The target is a TonB-like protein from Dinghuibacter.

Target sequence: MRRLLTLLILGCALHTYAQKADTLLISPHTQDRTQILRKVDTLPVYPGGAQAWVRDLKSAVKRNSASIDDDGIASMGECELEFVVWYDGTAGNVRALTMGNSRLAEVAADFINHTKGWIPAKQHGIVVNTYLKVKVKYP

Starting nanobody, numbered sequentially along its chain: QVQLQESGGGLVQPGGSLRLSCAASGSIAGIARRGWYRQAPGKQREPVAISRSEDKLHYAEPVKGRFTISRDNAQNKVYLQMNSLKPEDTAVYYCWLFDEDTDEESWGQGTQVTVSS

Modelled complex:
Amino acid sequence: MRRLLTLLILGCALHTYAQKADTLLISPHTQDRTQILRKVDTLPVYPGGAQAWVRDLKSAVKRNSASIDDDGIASMGECELEFVVWYDGTAGNVRALTMGNSRLAEVAADFINHTKGWIPAKQHGIVVNTYLKVKVKYP
Amino acid sequence: QVQLQESGGGLVQPGGSLRLSCAASGSIAGIARRGWYRQAPGKQREPVAISRSEDKLHYAEPVKGRFTISRDNAQNKVYLQMNSLKPEDTAVYYCWLFDEDTDEESWGQGTQVTVSS
Repeated sequence: MRRLLTLLILGCALHTYAQKADTLLISPHTQDRTQILRKVDTLPVYPGGAQAWVRDLKSAVKRNSASIDDDGIASMGECELEFVVWYDGTAGNVRALTMGNSRLAEVAADFINHTKGWIPAKQHGIVVNTYLKVKVKYP
Repeated sequence: QVQLQESGGGLVQPGGSLRLSCAASGSIAGIARRGWYRQAPGKQREPVAISRSEDKLHYAEPVKGRFTISRDNAQNKVYLQMNSLKPEDTAVYYCWLFDEDTDEESWGQGTQVTVSS
């Protein structure tokens, strides 16, 4: 179908001519890049590993302790957040599952939103987007 | 870790008052964050009154105006004055300290407060 091919070529033109042969089976879709998985073969890894993850998150909370303290009891406890680690190694789509209107949740979400350099998740050897959860206790 | 022991709990009628006391095993003068938590049957432990310093006090909404946290560094004690008690205040009350230098919490064993006719 020539019109469909034209649209595909237009899409490919945004990313280069890279897909012509067999055409490479420019089956562009070995994976849906918008899909976000909850279960994966290999979980994402924060740069520096689990120790760095805990250290950096705690440091972000500590740097903001004055404003978290001013929020009072609303920010005291265990905040659980869910977020996405994208196939490009960035994080986003942060959602507080508990303490959602607290300054603690806001600080944690801002930190997570600015993380980068993650080794992304893999499913069947292919890099994918996945959900992660984290719990942050304050104080 | 400082050891904490609560006292002053008991049975009281609605509208009554109780004063909880928390005795620490050592000096708490250097521990700025102190508080009281409570746990009612079938519920999670929740903060009730938190002191970050003598002047920076925070209270849970249900107890504002009725409860007062205070401290006595010379005696190594933390207090909770509870006035106008309601049946909803029935819980085990726990003393809590948080050492910002070591990131360590200390908890008491708890004292039962029962508000009932």

All structures and effects here are computed predictions, with no experimental confirmation.

## Trial 1

In the nanobody, R33 forms a salt bridge with target D69, I50 rests against target I73 and M76, and H58 lies on target G72. What do R33P, I50V and H58A do together?

Result: They are expected to hurt badly, so the starting design remains the current lead. No reliable binding arrangement emerges. Lost charge, smaller side chains and proline's backbone constraint could each contribute.

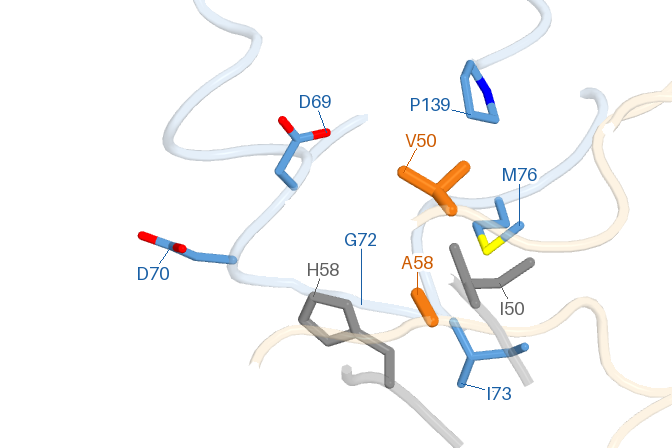
H58A and I50V, with old side chains gray, new ones orange and target residues, including G72, I73 and M76, blue. Throughout, dashed lines are the polar contacts of just the one model drawn; the text follows the consensus of the predictions, so the two can differ.

## Trial 2

Binder Y59 only grazes target I73, while F98 in CDR3 sits against target P139. How do Y59M and F98Y fare?

Result: The pair is expected to hurt greatly, leaving the complex uncertain. An added hydroxyl may suit the nonpolar proline contact poorly, though Y59M could also be responsible.

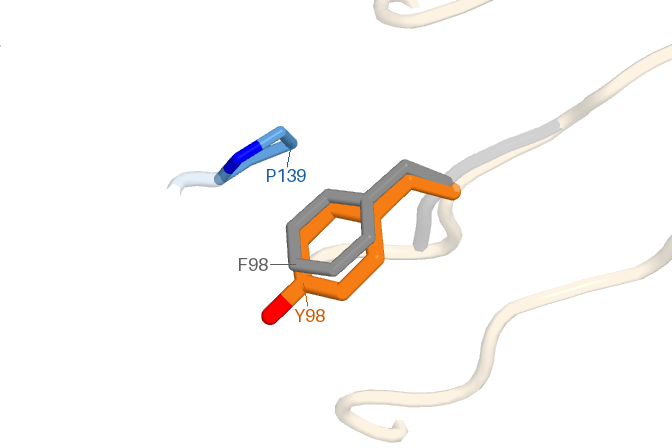
F98Y beside target P139, overlaid on the earlier pose.

## Trial 3

R52 in CDR2 leans on target D69 and pairs its charge with D69 and D70; binder F98 meets target P139. What follows from R52Y with F98Y?

Result: This is expected to hurt severely, and the nanobody cannot be placed reliably. F98Y recurs from trial 2, but is never tested alone.

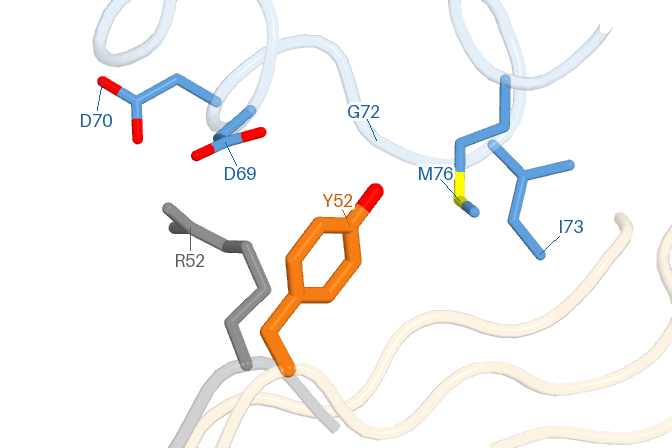
R52Y near target D69 and D70.

## Trial 4

Binder R52 bridges to target D69 and D70, and binder H58 covers target G72. What about R52K with H58L?

Result: The mutations are expected to hurt sharply, with no dependable contacts to inspect. Keeping a positive charge at binder position 52 is apparently insufficient in this combination.

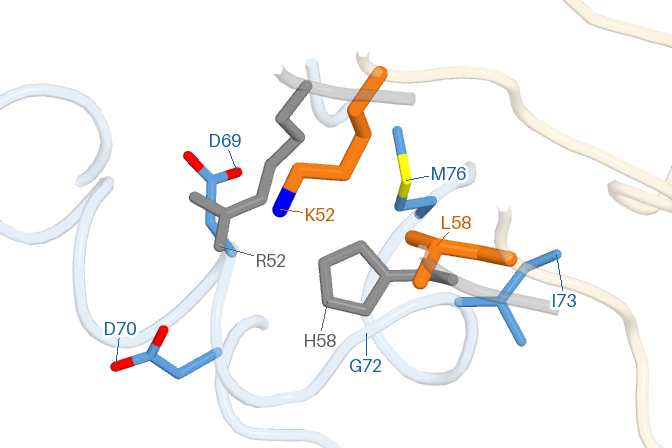
H58L and R52K near target D69, D70 and G72.

## Trial 5

Binder H58 touches target G72, while CDR3 acids D103 and E105 pair with target K58 and K137, respectively. How do H58L, D103E and E105W compare?

Result: Together they are expected to hurt greatly, and the docking is unresolved. Tryptophan cannot replace the salt bridge to target K137, which is one plausible cost.

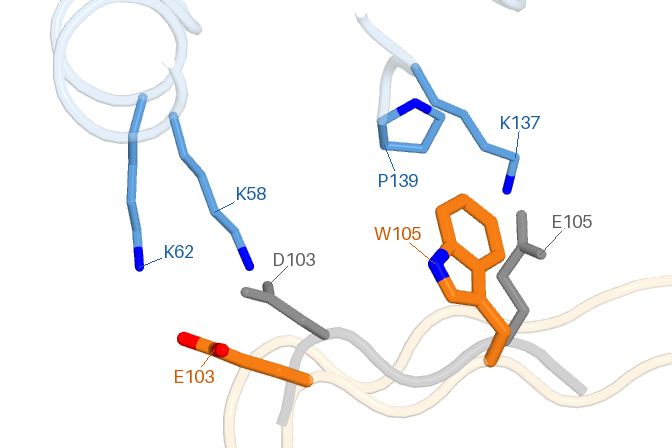
D103E and E105W near target K58 and K137, overlaid on the earlier pose.

## Trial 6

Binder R52 complements target D69 and D70, as binder D103 does target K58. What happens with R52K and D103W?

Result: Binding is expected to be badly hurt, with no trustworthy geometry. A bulky neutral ring may be a poor substitute for an acid facing lysine.

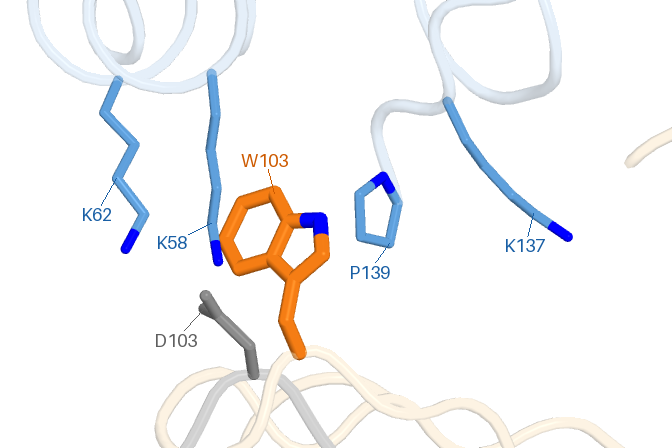
D103W near target K58 and K62.

## Trial 7

Binder Y59 brushes target I73, and binder D103 pairs with target K58. What is the effect of Y59D and D103S?

Result: They are expected to hurt heavily, and no clear binding mode appears. Serine gives up the charge pairing, while removing the tyrosine ring might disturb the nanobody itself.

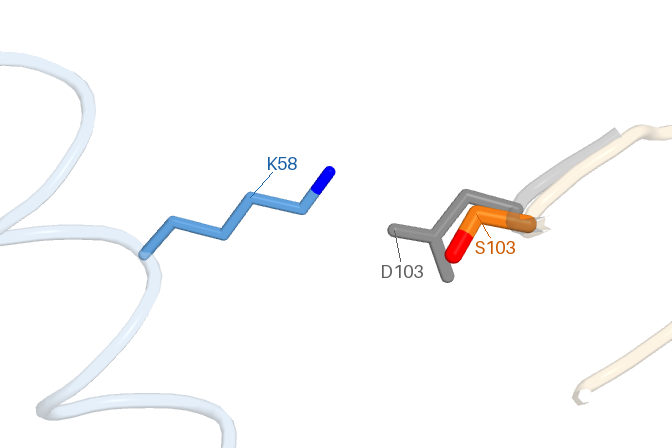
D103S beside target K58, overlaid on the earlier pose.

## Trial 8

Within CDR2, R52 engages target D69 and D70, and H58 meets target G72. How does R52K fare alongside H58G?

Result: This combination is expected to hurt severely, leaving placement doubtful. Glycine removes the ring and may loosen the loop, but its effect cannot be separated from lysine's.

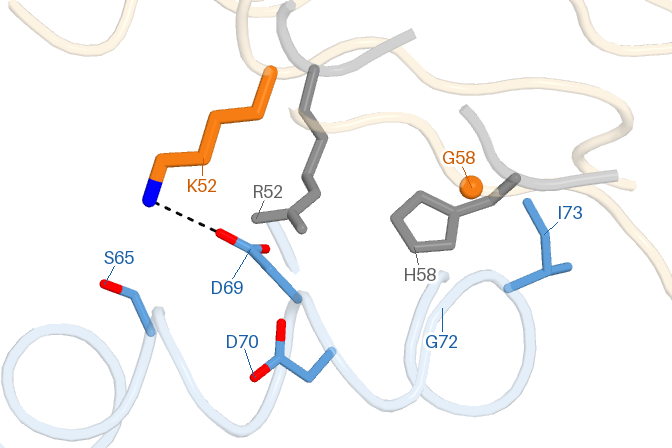
R52K and H58G near target D69, D70 and G72.

## Trial 9

Binder F98 contacts target P139, and binder D103 bridges to target K58. What do F98H and D103E bring?

Result: They are expected to hurt. H98 still meets target P139, but E103 loses the bridge and only skims target K62. Binder E100 also approaches target D69, so lost attraction and added repulsion may explain the decline.

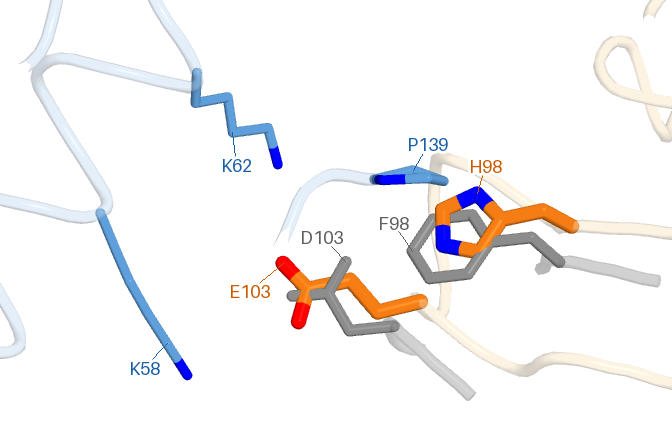
D103E and F98H with target K58, K62 and P139.

## Trial 10

Binder R52 forms salt bridges with target D69 and D70, and binder D103 with target K58. What if the mutations are R52V and D103E?

Result: The pair is expected to help, and this variant becomes the current lead. V52 rests against target D69, binder K56 takes over the bridge to target D70, and E103 reaches both target K58 and K62. A smaller residue at 52 may let the charged groups settle more favorably, though neither mutation is isolated.

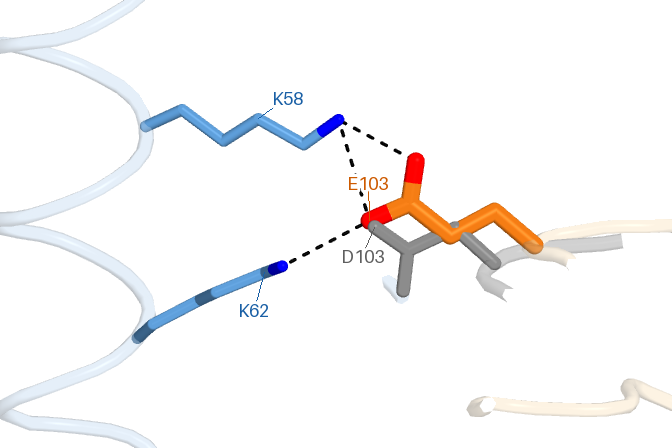
D103E with target K58 and K62.

## Trial 11

In the current lead, I50 contacts target I73 and M76, Y59 grazes target I73, and F98 meets target P139. How do I50L, Y59H and F98V perform?

Result: They are expected to hurt greatly, yielding no credible complex. Positions 50 and 98 stay nonpolar, so shape may matter there, although Y59H clouds that reading.

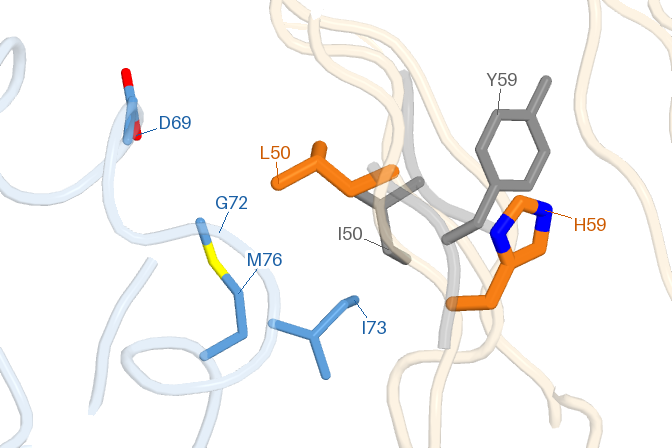
I50L and Y59H near target I73 and M76.

## Trial 12

Binder R33 now bridges to target D69, hydrogen bonds to Y138 and touches P139. Binder F98 shares that proline, and binder E103 pairs with target K58 and K62. What comes of R33Q, F98L and E103A?

Result: The set is expected to hurt badly, and the orientation becomes uncertain. Removing complementary charges from both CDR1 and CDR3 is a likely cause.

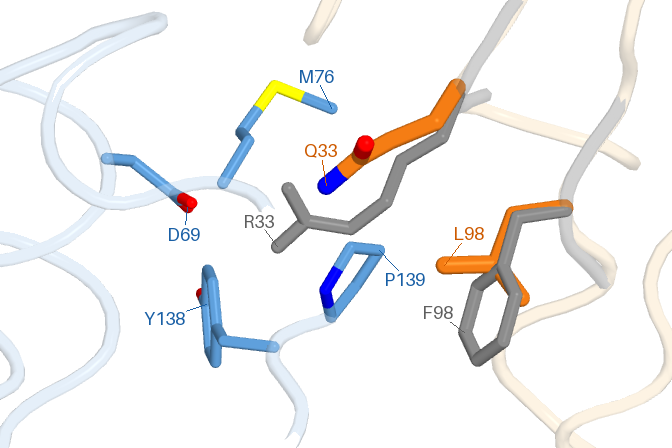
R33Q and F98L near target D69, Y138 and P139, overlaid on the earlier pose.

## Trial 13

Binder R33 engages target D69, Y138 and P139; binder I50 meets target I73 and M76; binder W96 spans target M76 and P139. What about R33V, I50L and W96V?

Result: These are expected to hurt severely, with no settled interface. Valines probably cannot supply arginine's charge and reach or tryptophan's broad surface.

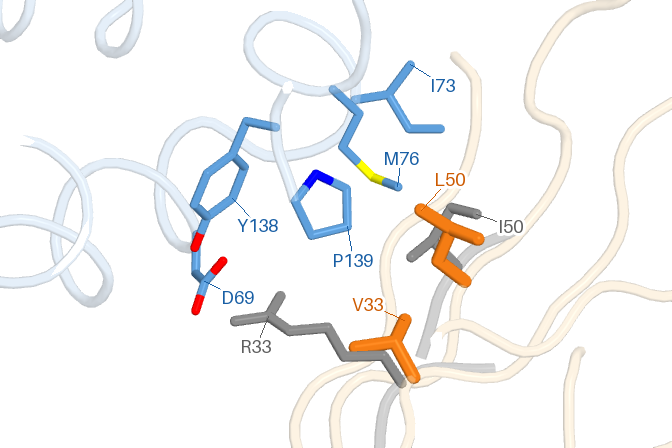
I50L and R33V near target D69, I73 and M76, overlaid on the earlier pose.

## Trial 14

Binder K56 pairs with target D70, and binder E105 with target K137. How do K56H and E105V affect the design?

Result: They are expected to hurt greatly, and the contacts cannot be assigned reliably. Mostly neutral histidine and nonpolar valine would likely forfeit these salt bridges.

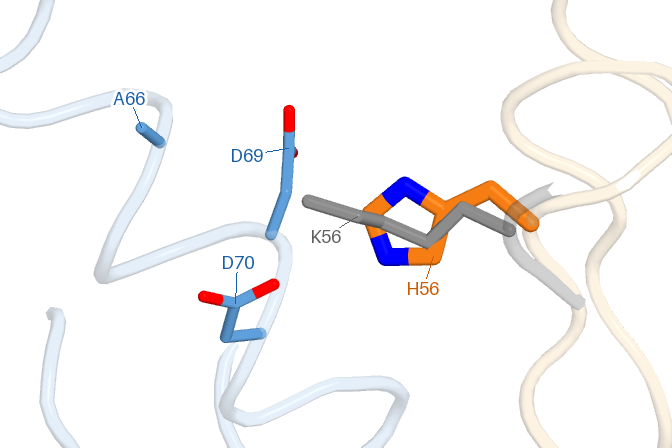
K56H near target D69 and D70.

## Trial 15

Binder I50 lies against target I73 and M76, V52 against target D69, and F98 against target P139. What do I50V, V52I and F98L do?

Result: Although conservative, they are expected to hurt. I52 and L98 keep their partners, but V50 loses target I73 and binder W96 loses target M76, suggesting a looser nonpolar fit.

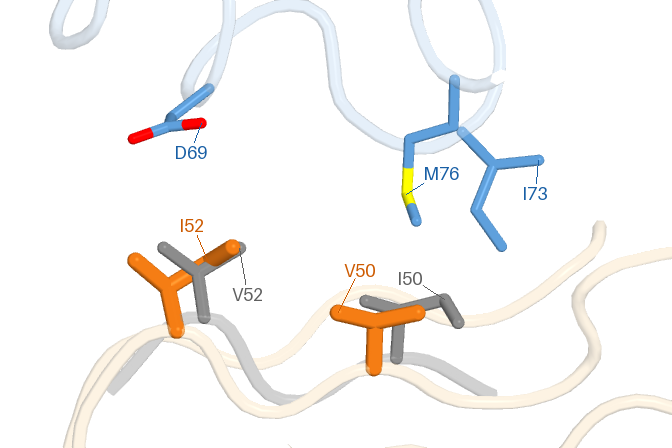
I50V and V52I with target D69, I73 and M76.

## Trial 16

Binder R33 contacts target D69, Y138 and P139, while binder K56 and E105 bridge to target D70 and K137, respectively. What follows from R33P, K56F and E105D?

Result: The trio is expected to hurt heavily, with no convincing arrangement. Removing the positive partners of the target's aspartates may be responsible, as may the shorter acid.

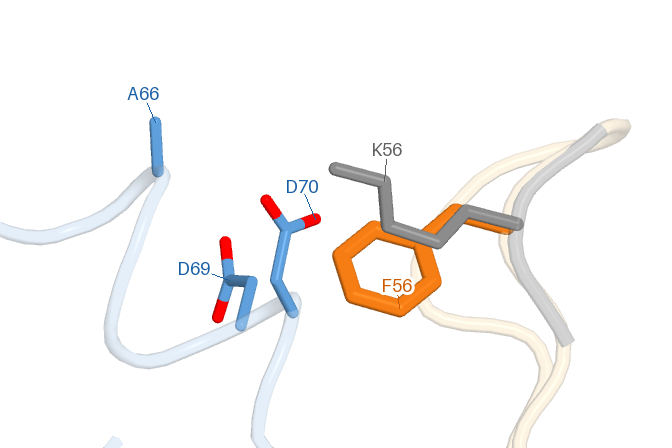
K56F near target D69 and D70, overlaid on the earlier pose.

## Trial 17

Binder A29 has no steady target contact. Binder H58 now hydrogen bonds to the backbone of target D69 and touches G72 and I73, while binder E103 pairs with target K58 and K62. How do A29S, H58N and E103D fare?

Result: They are expected to help, and all enter the current lead. N58 and D103 preserve those interactions, S29 still lacks a steady partner, and binder K56 gains contact with target D69. Compact polar side chains may fit better, but such similar contacts do not clearly explain the gain.

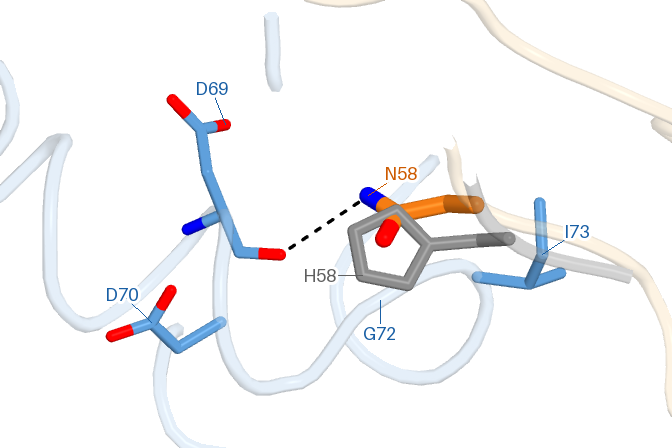
H58N near target D69, G72 and I73.

## Trial 18

Binder I50 now rests on target M76, while binder N58 hydrogen bonds to the target's D69 backbone and contacts G72 and I73. What happens with I50S and N58G?

Result: This is expected to hurt, so the current lead stands. S50 still meets target M76, but G58 retains only a glancing contact with target I73. Losing the hydrogen bond and close packing is a plausible reason.

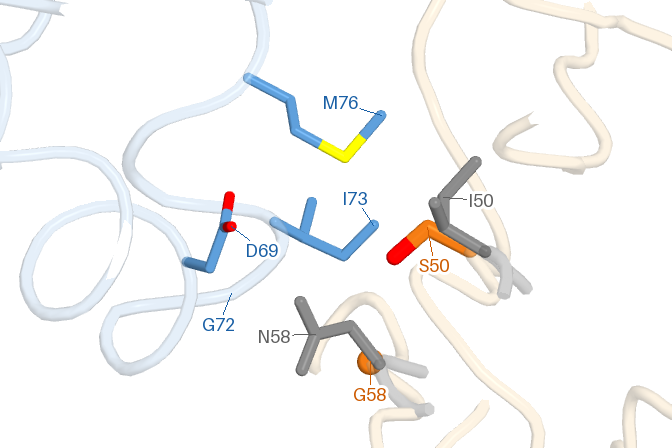
N58G and I50S with target D69, G72, I73 and M76.

## What the target wants

The best design comes from trial 17 and is predicted to be far better than the start. It carries A29S, R52V and H58N, with position 103 back to aspartate.

Final sequence: QVQLQESGGGLVQPGGSLRLSCAASGSISGIARRGWYRQAPGKQREPVAISVSEDKLNYAEPVKGRFTISRDNAQNKVYLQMNSLKPEDTAVYYCWLFDEDTDEESWGQGTQVTVSS

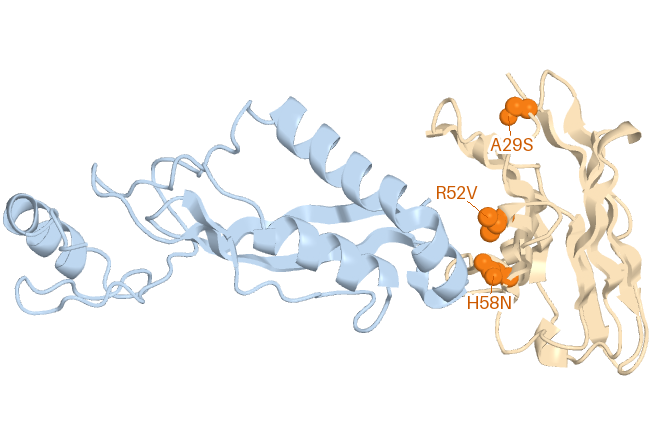
The final complex, with the target pale blue, the binder pale orange and side chains that differ from the start as orange spheres.

The predictions favor complementary charges around a closely fitted nonpolar patch. Binder R33 and K56 supply positive partners for target D69 and D70. An acid at binder 103 faces target K58 and K62, which either aspartate or glutamate can reach, and binder E105 pairs with target K137. The binder's P47, I50, W96 and F98 cover the target's I73, M76 and P139. In CDR2, the favored combination has a small nonpolar valine at 52 and an asparagine at 58 that hydrogen bonds to the target backbone.

The predictions disfavor combinations that neutralize those charged partners, shrink or reshape the nonpolar side chains, or remove hydrogen bonding at 58. Because every trial changes several residues, these preferences remain inferences about individual positions.